# Recognition of acetyltransferase YpeA by a minibinder

The target is acetyltransferase YpeA from Piscirickettsia.

Target sequence: MEKNQAGLSLRKVSVEDIATLFAIEQCAYEEGWSSDIMHLLLRTEHYYGRVLESKINGSVSGYCFFSLIVDECHLLNLCIMPELQGQGYGHYLLDAIVKEVMGQGASDVFLEVRESNLAALKLYNGYGFNELSRRKGYYPKGDGREDALVLVKNLEGN

Starting binder sequence: SFAAETREAIEVLAEAFGVELEIPESNDELDEMFMDLLQALRRAKPGEIMEAEIMGKTYPVTLDVN

Modelled complex:
């Protein structure tokens, strides 16, 4: 799990990043975000984006979009380059984002995840997120529907 | 305030989806509406009509980000 993570840095997403992030999103998810959604968030107050990149060559390892409203952060998207998944980059990125928003006054971090997304649940539960509520049948899934889990992490130090 | 800023965030998304919503007063309902809109945004394909479930009601919406 300790593959060159010390050589990573977090920076703000810029418009020039969006083509790269879109390509990653399409590879990582069957139905991922469009580039237009990323453009909308970057130009809108209360929404933010961060890129996790290599200090050595600037390549993108992952990214996150989130909202921060007073003391509530909502993680909207957190994506790791598929080739790097399962190697601790998700935890690194999540930790970096949580530390940043805590320094900006966040008291809580919220997110929603499909109950079937076991990898994401393992990451968030391992980081200390807890189930706040369950939204029954929220997501479409085949001929039926799937629950969304709303998770929260209460931050120390307000 | 939380309510005021959450309303602003909701209004941006509602406008982008071309949907008119009666924005609730309580913080819990504001959070639910905001989360519903974020979930719709997660699935949206700009220019394509989709169904969004917002506060228990279904709306035909189209994401317009121009």
């Amino acid at each position: 799990m300790e593959k060159n993570q010390a050589g990573l840095s977090l920076r703000k997403v810029s418009v020039e990043d969006i083509a790269t992030l879109f390509a990653i999103e399409q590879c990582a998810y069957e139905e991922g975000w469009s580039s237009d959604i990323m453009h909308l968030l970057l130009r809108t107050e209360h929404y933010y984006g961060r890129v996790l990149e290599s200090k050595i060559n600037g390549s993108v390892s992952g990214y996150c979009f989130f909202s921060l409203i007073v003391d509530e952060c909502h993680l909207l998207n957190l994506c790791i380059m598929p080739e790097l998944q399962g190697q601790g980059y998700g935890h690194y990125l999540l930790d970096a984002i949580v530390k940043e928003v805590m320094g900006q006054g966040a008291s809580d971090v919220f997110l929603e995840v499909r109950e079937s997304n076991l990898a994401a649940l393992k990451l968030y539960n391992g980081y200390g997120f807890n189930e706040l509520s369950r939204r029954k049948g929220y997501y479409p899934k085949g001929d039926g529907r799937e629950d969304a889990l709303v998770l929260v992490k209460n931050l120390e130090g307000n | 305030s939380f309510a005021a800023e959450t309303r602003e965030a909701i209004e941006v998304l509602a406008e982008a989806f071309g949907v008119e919503l009666e924005i609730p007063e309580s913080n819990d309902e504001l959070d639910e509406m905001f989360m519903d809109l974020l979930q719709a945004l997660r699935r949206a394909k700009p220019g394509e009509i989709m169904e969004a479930e917002i506060m228990g009601k279904t709306y035909p919406v189209t994401l317009d980000v121009n």

All structures here are computer models, and every statement about binding is a prediction drawn from them, not a measurement.

## The second helix

The first variant is D31I+L41V. In the starting binder, which serves as the first template, Asp31 lies near the like-charged Glu72 of the target, and Leu41 rests against target Ile37. The pair is expected to reduce affinity and is set aside. No reliable bound arrangement emerges, so the loss cannot be traced to a contact or assigned to either change.

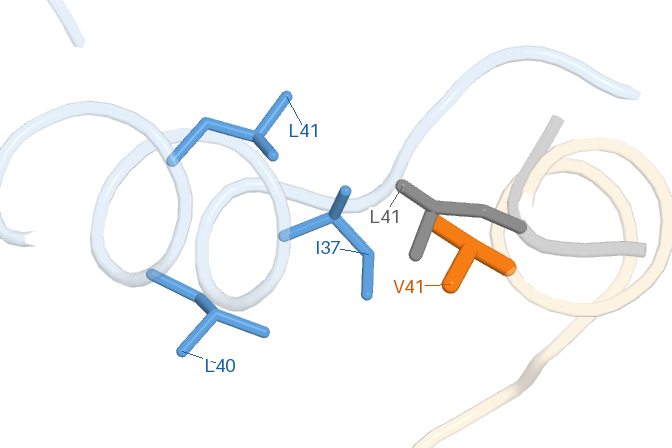
The L41V change, with the old side chain in gray, the new one in orange and target Ile37, Leu40 and Leu41 in blue. Dashes in these pictures mark polar contacts in a single prediction; a bond that most other predictions lack is treated as absent in the text.

L41F replaces the same binder leucine, beside target Ile37, with an aromatic residue. This variant is a poorer predicted binder, and its placement on the target is uncertain. The site may suit the shape of leucine better than a rigid ring.

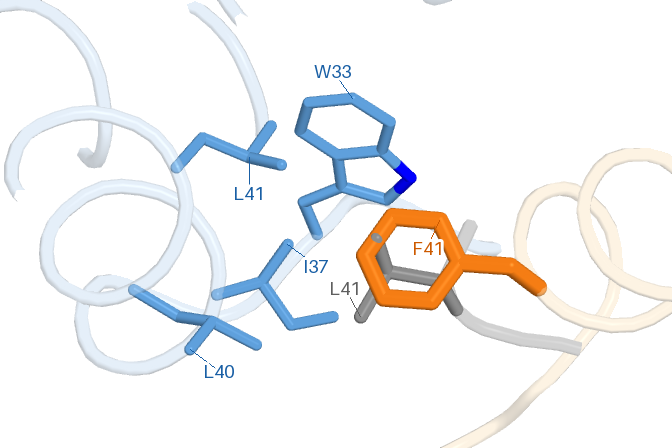
Binder change L41F beside target Trp33, Ile37, Leu40 and Leu41.

## The first helix and the tail

In E8K+V65F, the outgoing Glu8 hydrogen-bonds to target His46 near the acidic Glu45. Binder Val65 touches target Asp36 and Leu40 and makes a backbone hydrogen bond to target Arg43. Predicted binding is essentially unchanged, and the template stays. Binder Lys8 only grazes target Glu45, Phe65 adds contact with target Ile37, and neither keeps the old hydrogen bond. Gains and losses may cancel.

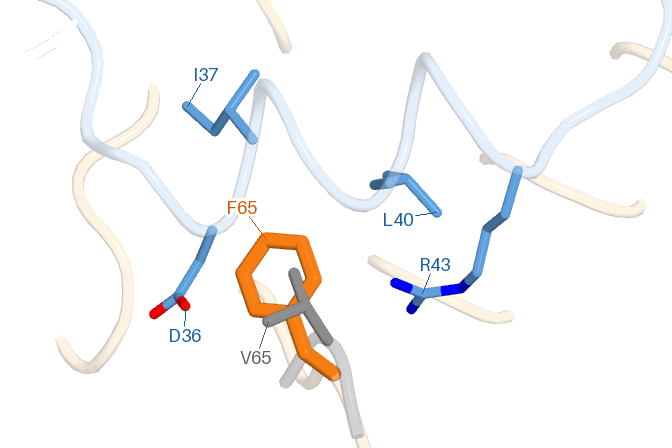
V65F among target Asp36, Ile37, Leu40 and Arg43.

F2W enlarges a binder ring that lies against target Glu72. The change is expected to enhance affinity greatly, and it enters the template. Binder Trp2 spreads across target Ile69, Val70 and Glu72 and hydrogen-bonds to the glutamate. The indole's broader face and its NH donor probably explain the gain, which comes despite lost contacts at binder Glu8, Val12 and Phe34.

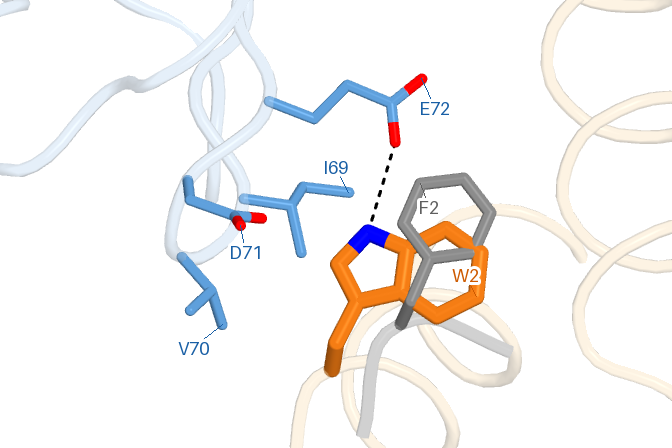
F2W with target Ile69, Val70, Asp71 and Glu72.

L13F alters a binder leucine that only just reaches target Tyr47. The variant is expected to be a much weaker binder. The new ring meets target Leu40, Leu41 and Tyr47, but the binder shifts, separating its Trp2, Phe34 and Met35 from target Val70, Ile69 and Phe110, respectively. The added bulk seems to gain local packing at the expense of the wider fit.

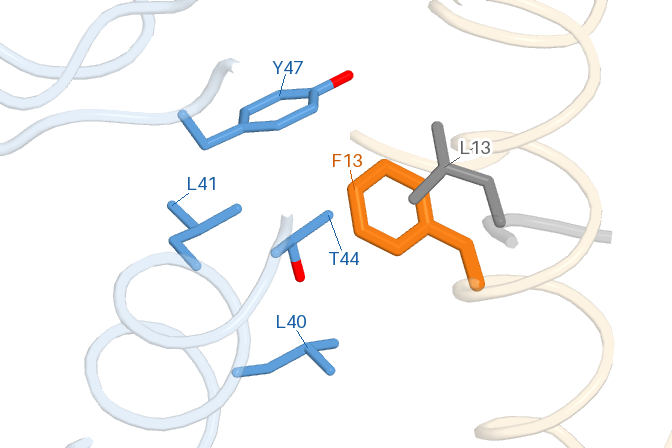
L13F near target Leu40, Leu41, Thr44 and Tyr47.

## The site beside target Trp33

R42T shortens a well-connected residue. In the template, binder Arg42 forms a salt bridge with target Glu112, leans on Leu76, hydrogen-bonds to the backbone of Leu75 and makes a backbone hydrogen bond to Trp33. Predicted binding is improved, and the change is carried forward.

Binder Thr42 keeps the bond to target Trp33 and fits against both that residue and Leu76. A compact side chain with a methyl group may suit these nonpolar neighbors better than arginine, whose polar contacts must repay the cost of shedding water and losing flexibility.

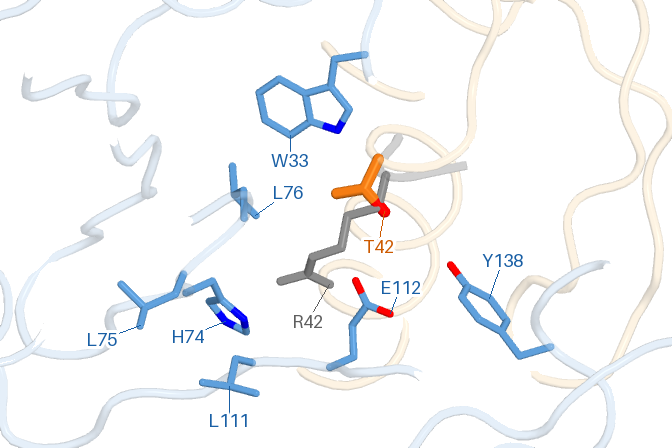
R42T amid target residues including Trp33, Leu75, Leu76 and Glu112.

## Near the ends of the binder chain

E5I puts a branched hydrocarbon in place of binder Glu5, which rests on target His46. The change is expected to reduce affinity. Binder Ile5 retains that contact and also reaches target Ile69, so the contacts alone do not explain the loss.

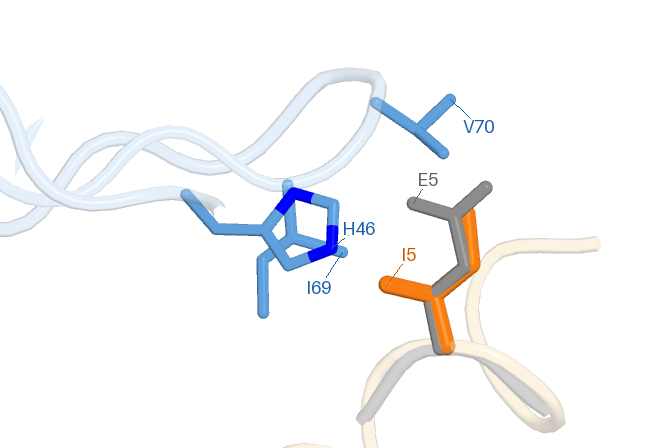
E5I beside target His46, Ile69 and Val70.

E5F exchanges the same glutamate, still against target His46, for an aromatic ring. Predicted binding is sharply reduced, and the model yields no dependable complex. Taken together, the two nonpolar replacements suggest that this position prefers a flexible, polar side chain.

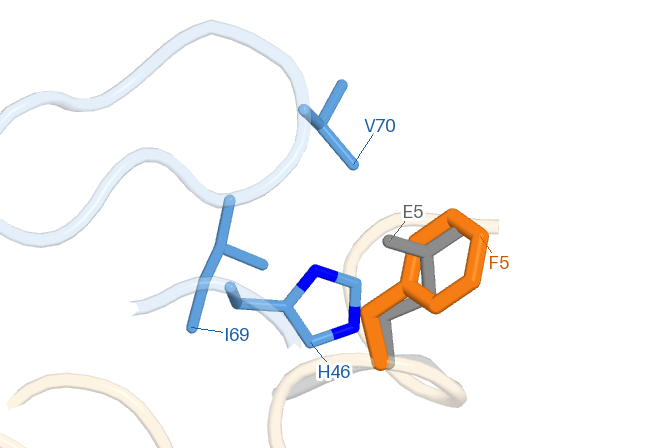
E5F beside target His46, Ile69 and Val70.

S1R+N66W enlarges both terminal residues of the binder, where Ser1 brushes target Val70 and Asn66 brushes target Arg43. The result is a far poorer predicted binder. With no trustworthy placement and no variant separating the changes, the cause remains open.

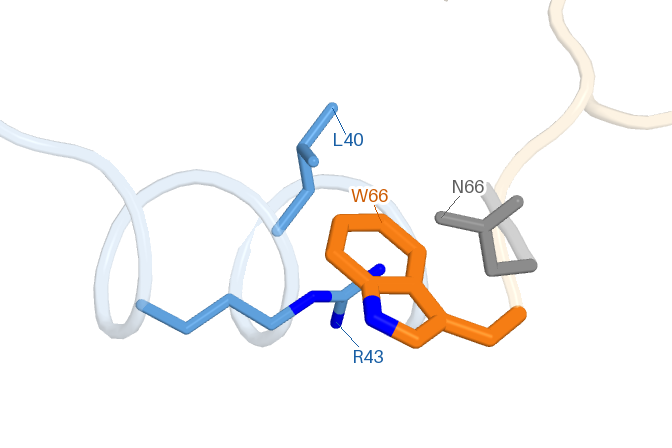
N66W, with the variant laid onto the template's pose, near target Leu40 and Arg43.

V65N introduces an amide where binder Val65 contacts target Asp36 and Leu40 and makes its backbone hydrogen bond to target Arg43. Expected affinity falls steeply, and the new contacts cannot be assigned with confidence. Since phenylalanine is tolerated here alongside E8K, the likely requirement is a nonpolar group against target Leu40. The template keeps its valine.

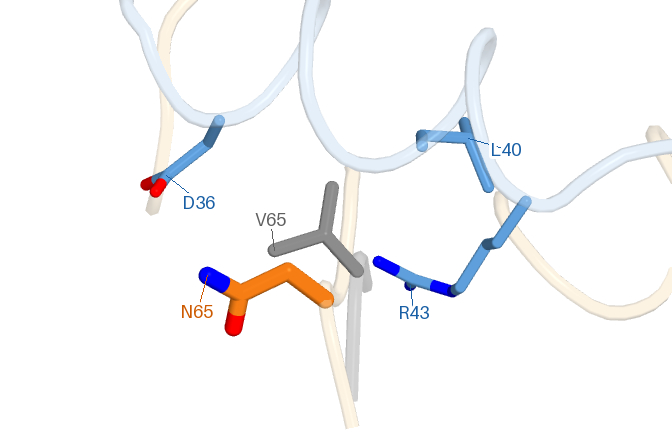
V65N with target Asp36, Leu40 and Arg43.

## The second helix against the target's strands

D31R reverses the charge of binder Asp31, which sits close to the negative Glu72 of the target. The variant is expected to be a stronger binder and becomes the template. Binder Arg31 forms a salt bridge with target Glu72 and lies along both it and Phe110. Turning repulsion into attraction is the probable benefit, helped by the packing of a longer side chain.

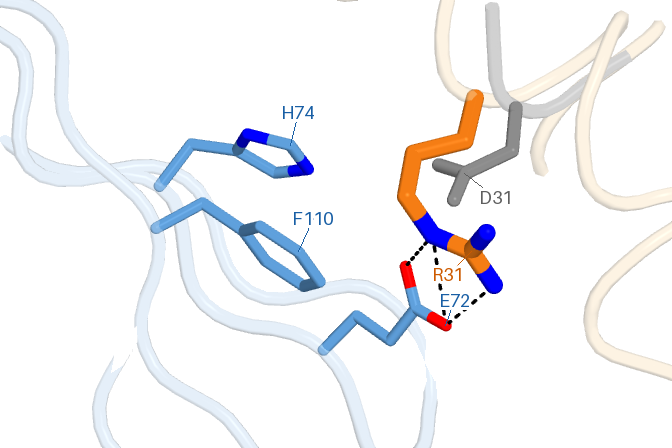
D31R facing target Glu72, His74 and Phe110.

E32Q neutralizes the next binder residue, which has only marginal contact with target Arg135. Predicted binding is about the same, and the change is not adopted. Binder Gln32 stays just as peripheral, which suggests that charge matters little here.

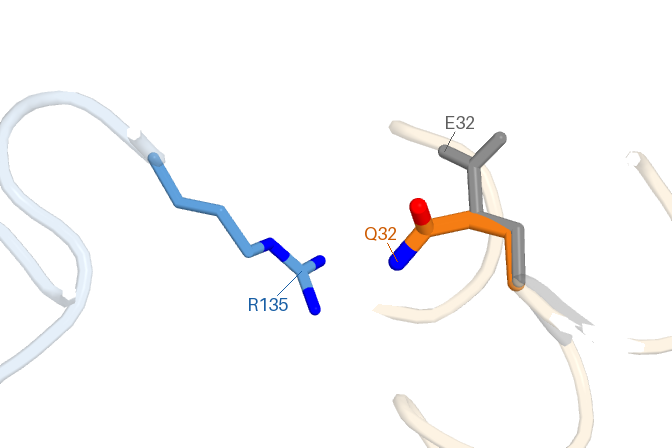
E32Q near target Arg135.

L38W places an indole where binder Leu38 nestles against target Tyr47, His74 and Leu76. This is expected to reduce affinity substantially. Of those partners, Trp38 keeps only Leu76, and binder Thr42 loses its backbone hydrogen bond to target Trp33. The ring is probably too large for the space that leucine fills.

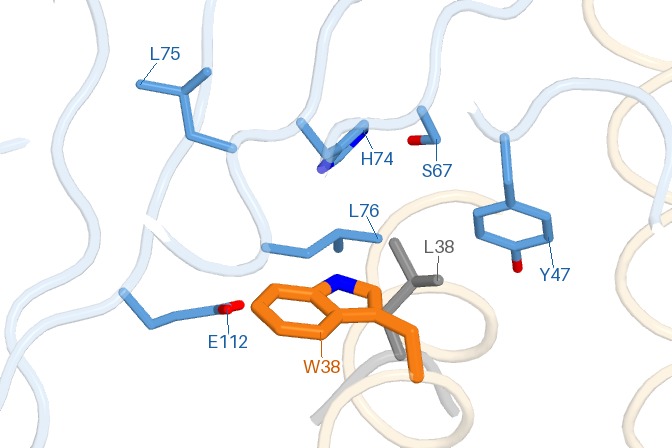
L38W among target residues including Tyr47, His74 and Leu76.

## Around target Asp36 and Arg135

P46R replaces a binder loop proline that touches target Ile37. The variant is a poorer predicted binder. Its Arg46 trades that contact for a salt bridge with target Asp36, while the backbone hydrogen bond from binder Thr42 to target Trp33 disappears. Proline's rigidity and nonpolar surface may be worth more than the new ion pair.

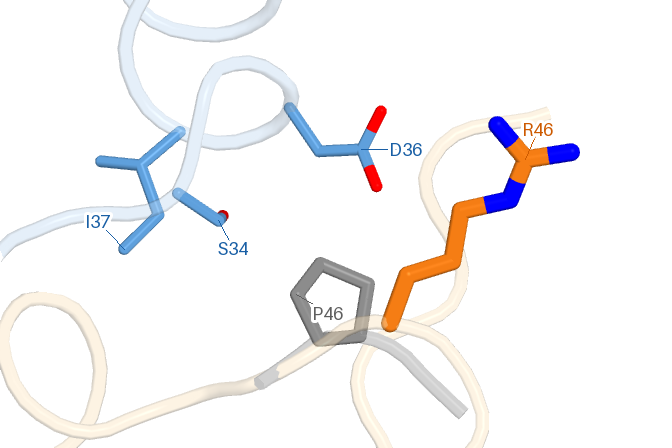
P46R beside target Ser34, Asp36 and Ile37.

D36Q removes the charge from the binder's own Asp36, the salt-bridge partner of target Arg135. Expected affinity hardly moves, and the template keeps aspartate. Binder Gln36 merely skims target Arg135 and Tyr138, so the bridge appears to contribute little, as is common for ion pairs that compete with water.

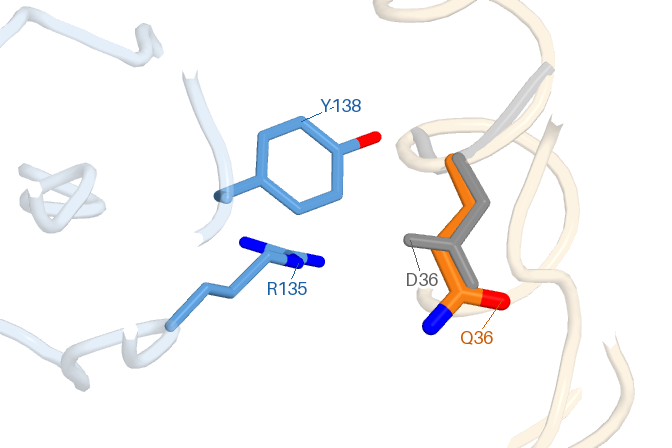
Binder change D36Q near target Arg135 and Tyr138.

## Along the second helix and into the loop

F34Y+Q39S introduces hydroxyl groups where binder Phe34 contacts target Ile69 and His74, and where binder Gln39 contacts target Tyr138 and Tyr139. The pair is expected to enhance affinity, and both changes join the template.

Binder Tyr34 preserves the ring's packing and adds a hydrogen bond to target Ser67. Binder Ser39 hydrogen-bonds to target Glu112 and Tyr138, and binder Arg43 also gains a bond to that tyrosine. Well-placed hydroxyls plausibly account for the improvement, although neither change can be credited alone.

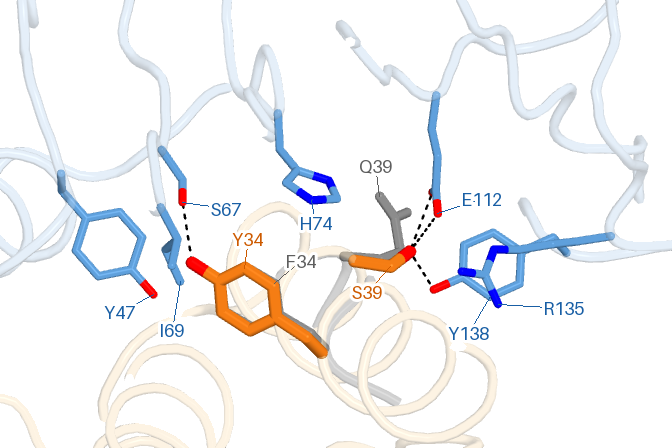
F34Y+Q39S with target residues including Ser67, Ile69, His74, Glu112 and Tyr138.

R31I substitutes a hydrocarbon for binder Arg31, which pairs with target Glu72 and rests on Phe110. Predicted binding is reduced. Binder Ile31 makes only glancing contact with target Glu72 and His74. Arginine therefore seems to do more than remove an unfavorable aspartate, contributing useful charge and reach of its own.

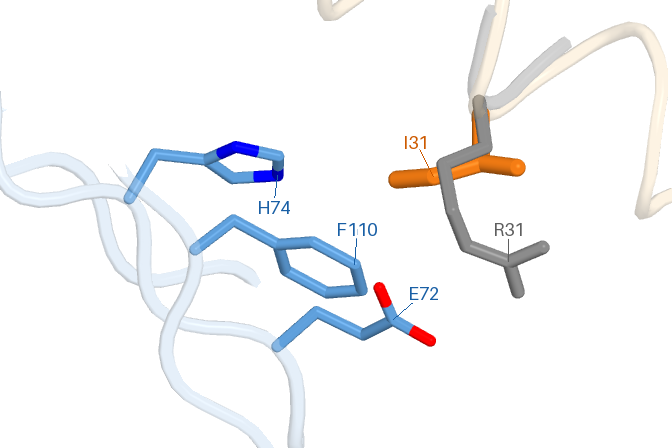
R31I facing target Glu72, His74 and Phe110.

A44F adds a ring to binder Ala44, a loop residue at the fringe of target Ile37. The variant is expected to be a weaker binder and is not retained. Its Phe44 scarcely reaches target Ser34 and Ile37, while binder Pro46 moves from Ile37 to Ser34. Binder Trp2 and Tyr34 gain hydrogen bonds, so the contacts give no clear explanation.

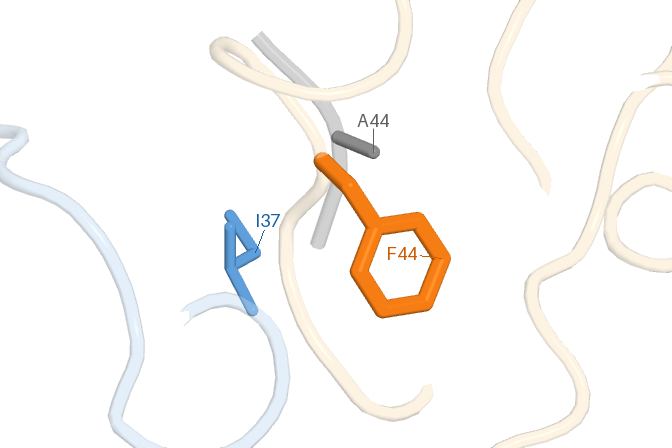
A44F beside target Ile37.

## What the target asks of a binder

The best predicted binder of the series carries F2W+D31R+F34Y+Q39S+R42T. Its interface is modeled with confidence, and it is expected to bind far more strongly than the starting design.

Final sequence: SWAAETREAIEVLAEAFGVELEIPESNDELREMYMDLLSALTRAKPGEIMEAEIMGKTYPVTLDVN

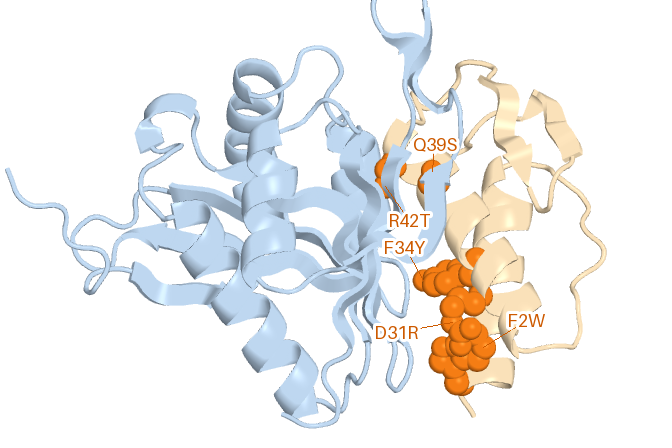
The final complex, with the target in pale blue, the binder in pale orange and the side chains that differ from the start as orange spheres.

The predictions favor a broad aromatic side chain at binder position 2, covering target Ile69, Val70 and Glu72, and a long, positive one at position 31, reaching target Glu72 and Phe110. Along the second helix, they favor leucine at 38 against target Tyr47, His74 and Leu76, and a compact threonine at 42 against target Trp33 and Leu76. Tyrosine at 34 and serine at 39 are favored as a pair, offering hydrogen bonds to target Ser67, Glu112 and Tyr138.

The models also favor keeping the binder's polar Glu5 and its nonpolar Leu41, Pro46 and Val65, whereas the charges at 32 and 36 appear dispensable. They argue against aromatic bulk at 5, 13, 38, 41 and 44, against an amide at 65, and against the combination of arginine at 1 and tryptophan at 66. A new contact or salt bridge seems to help predicted binding most when it is compatible with the fit of the rest of the interface.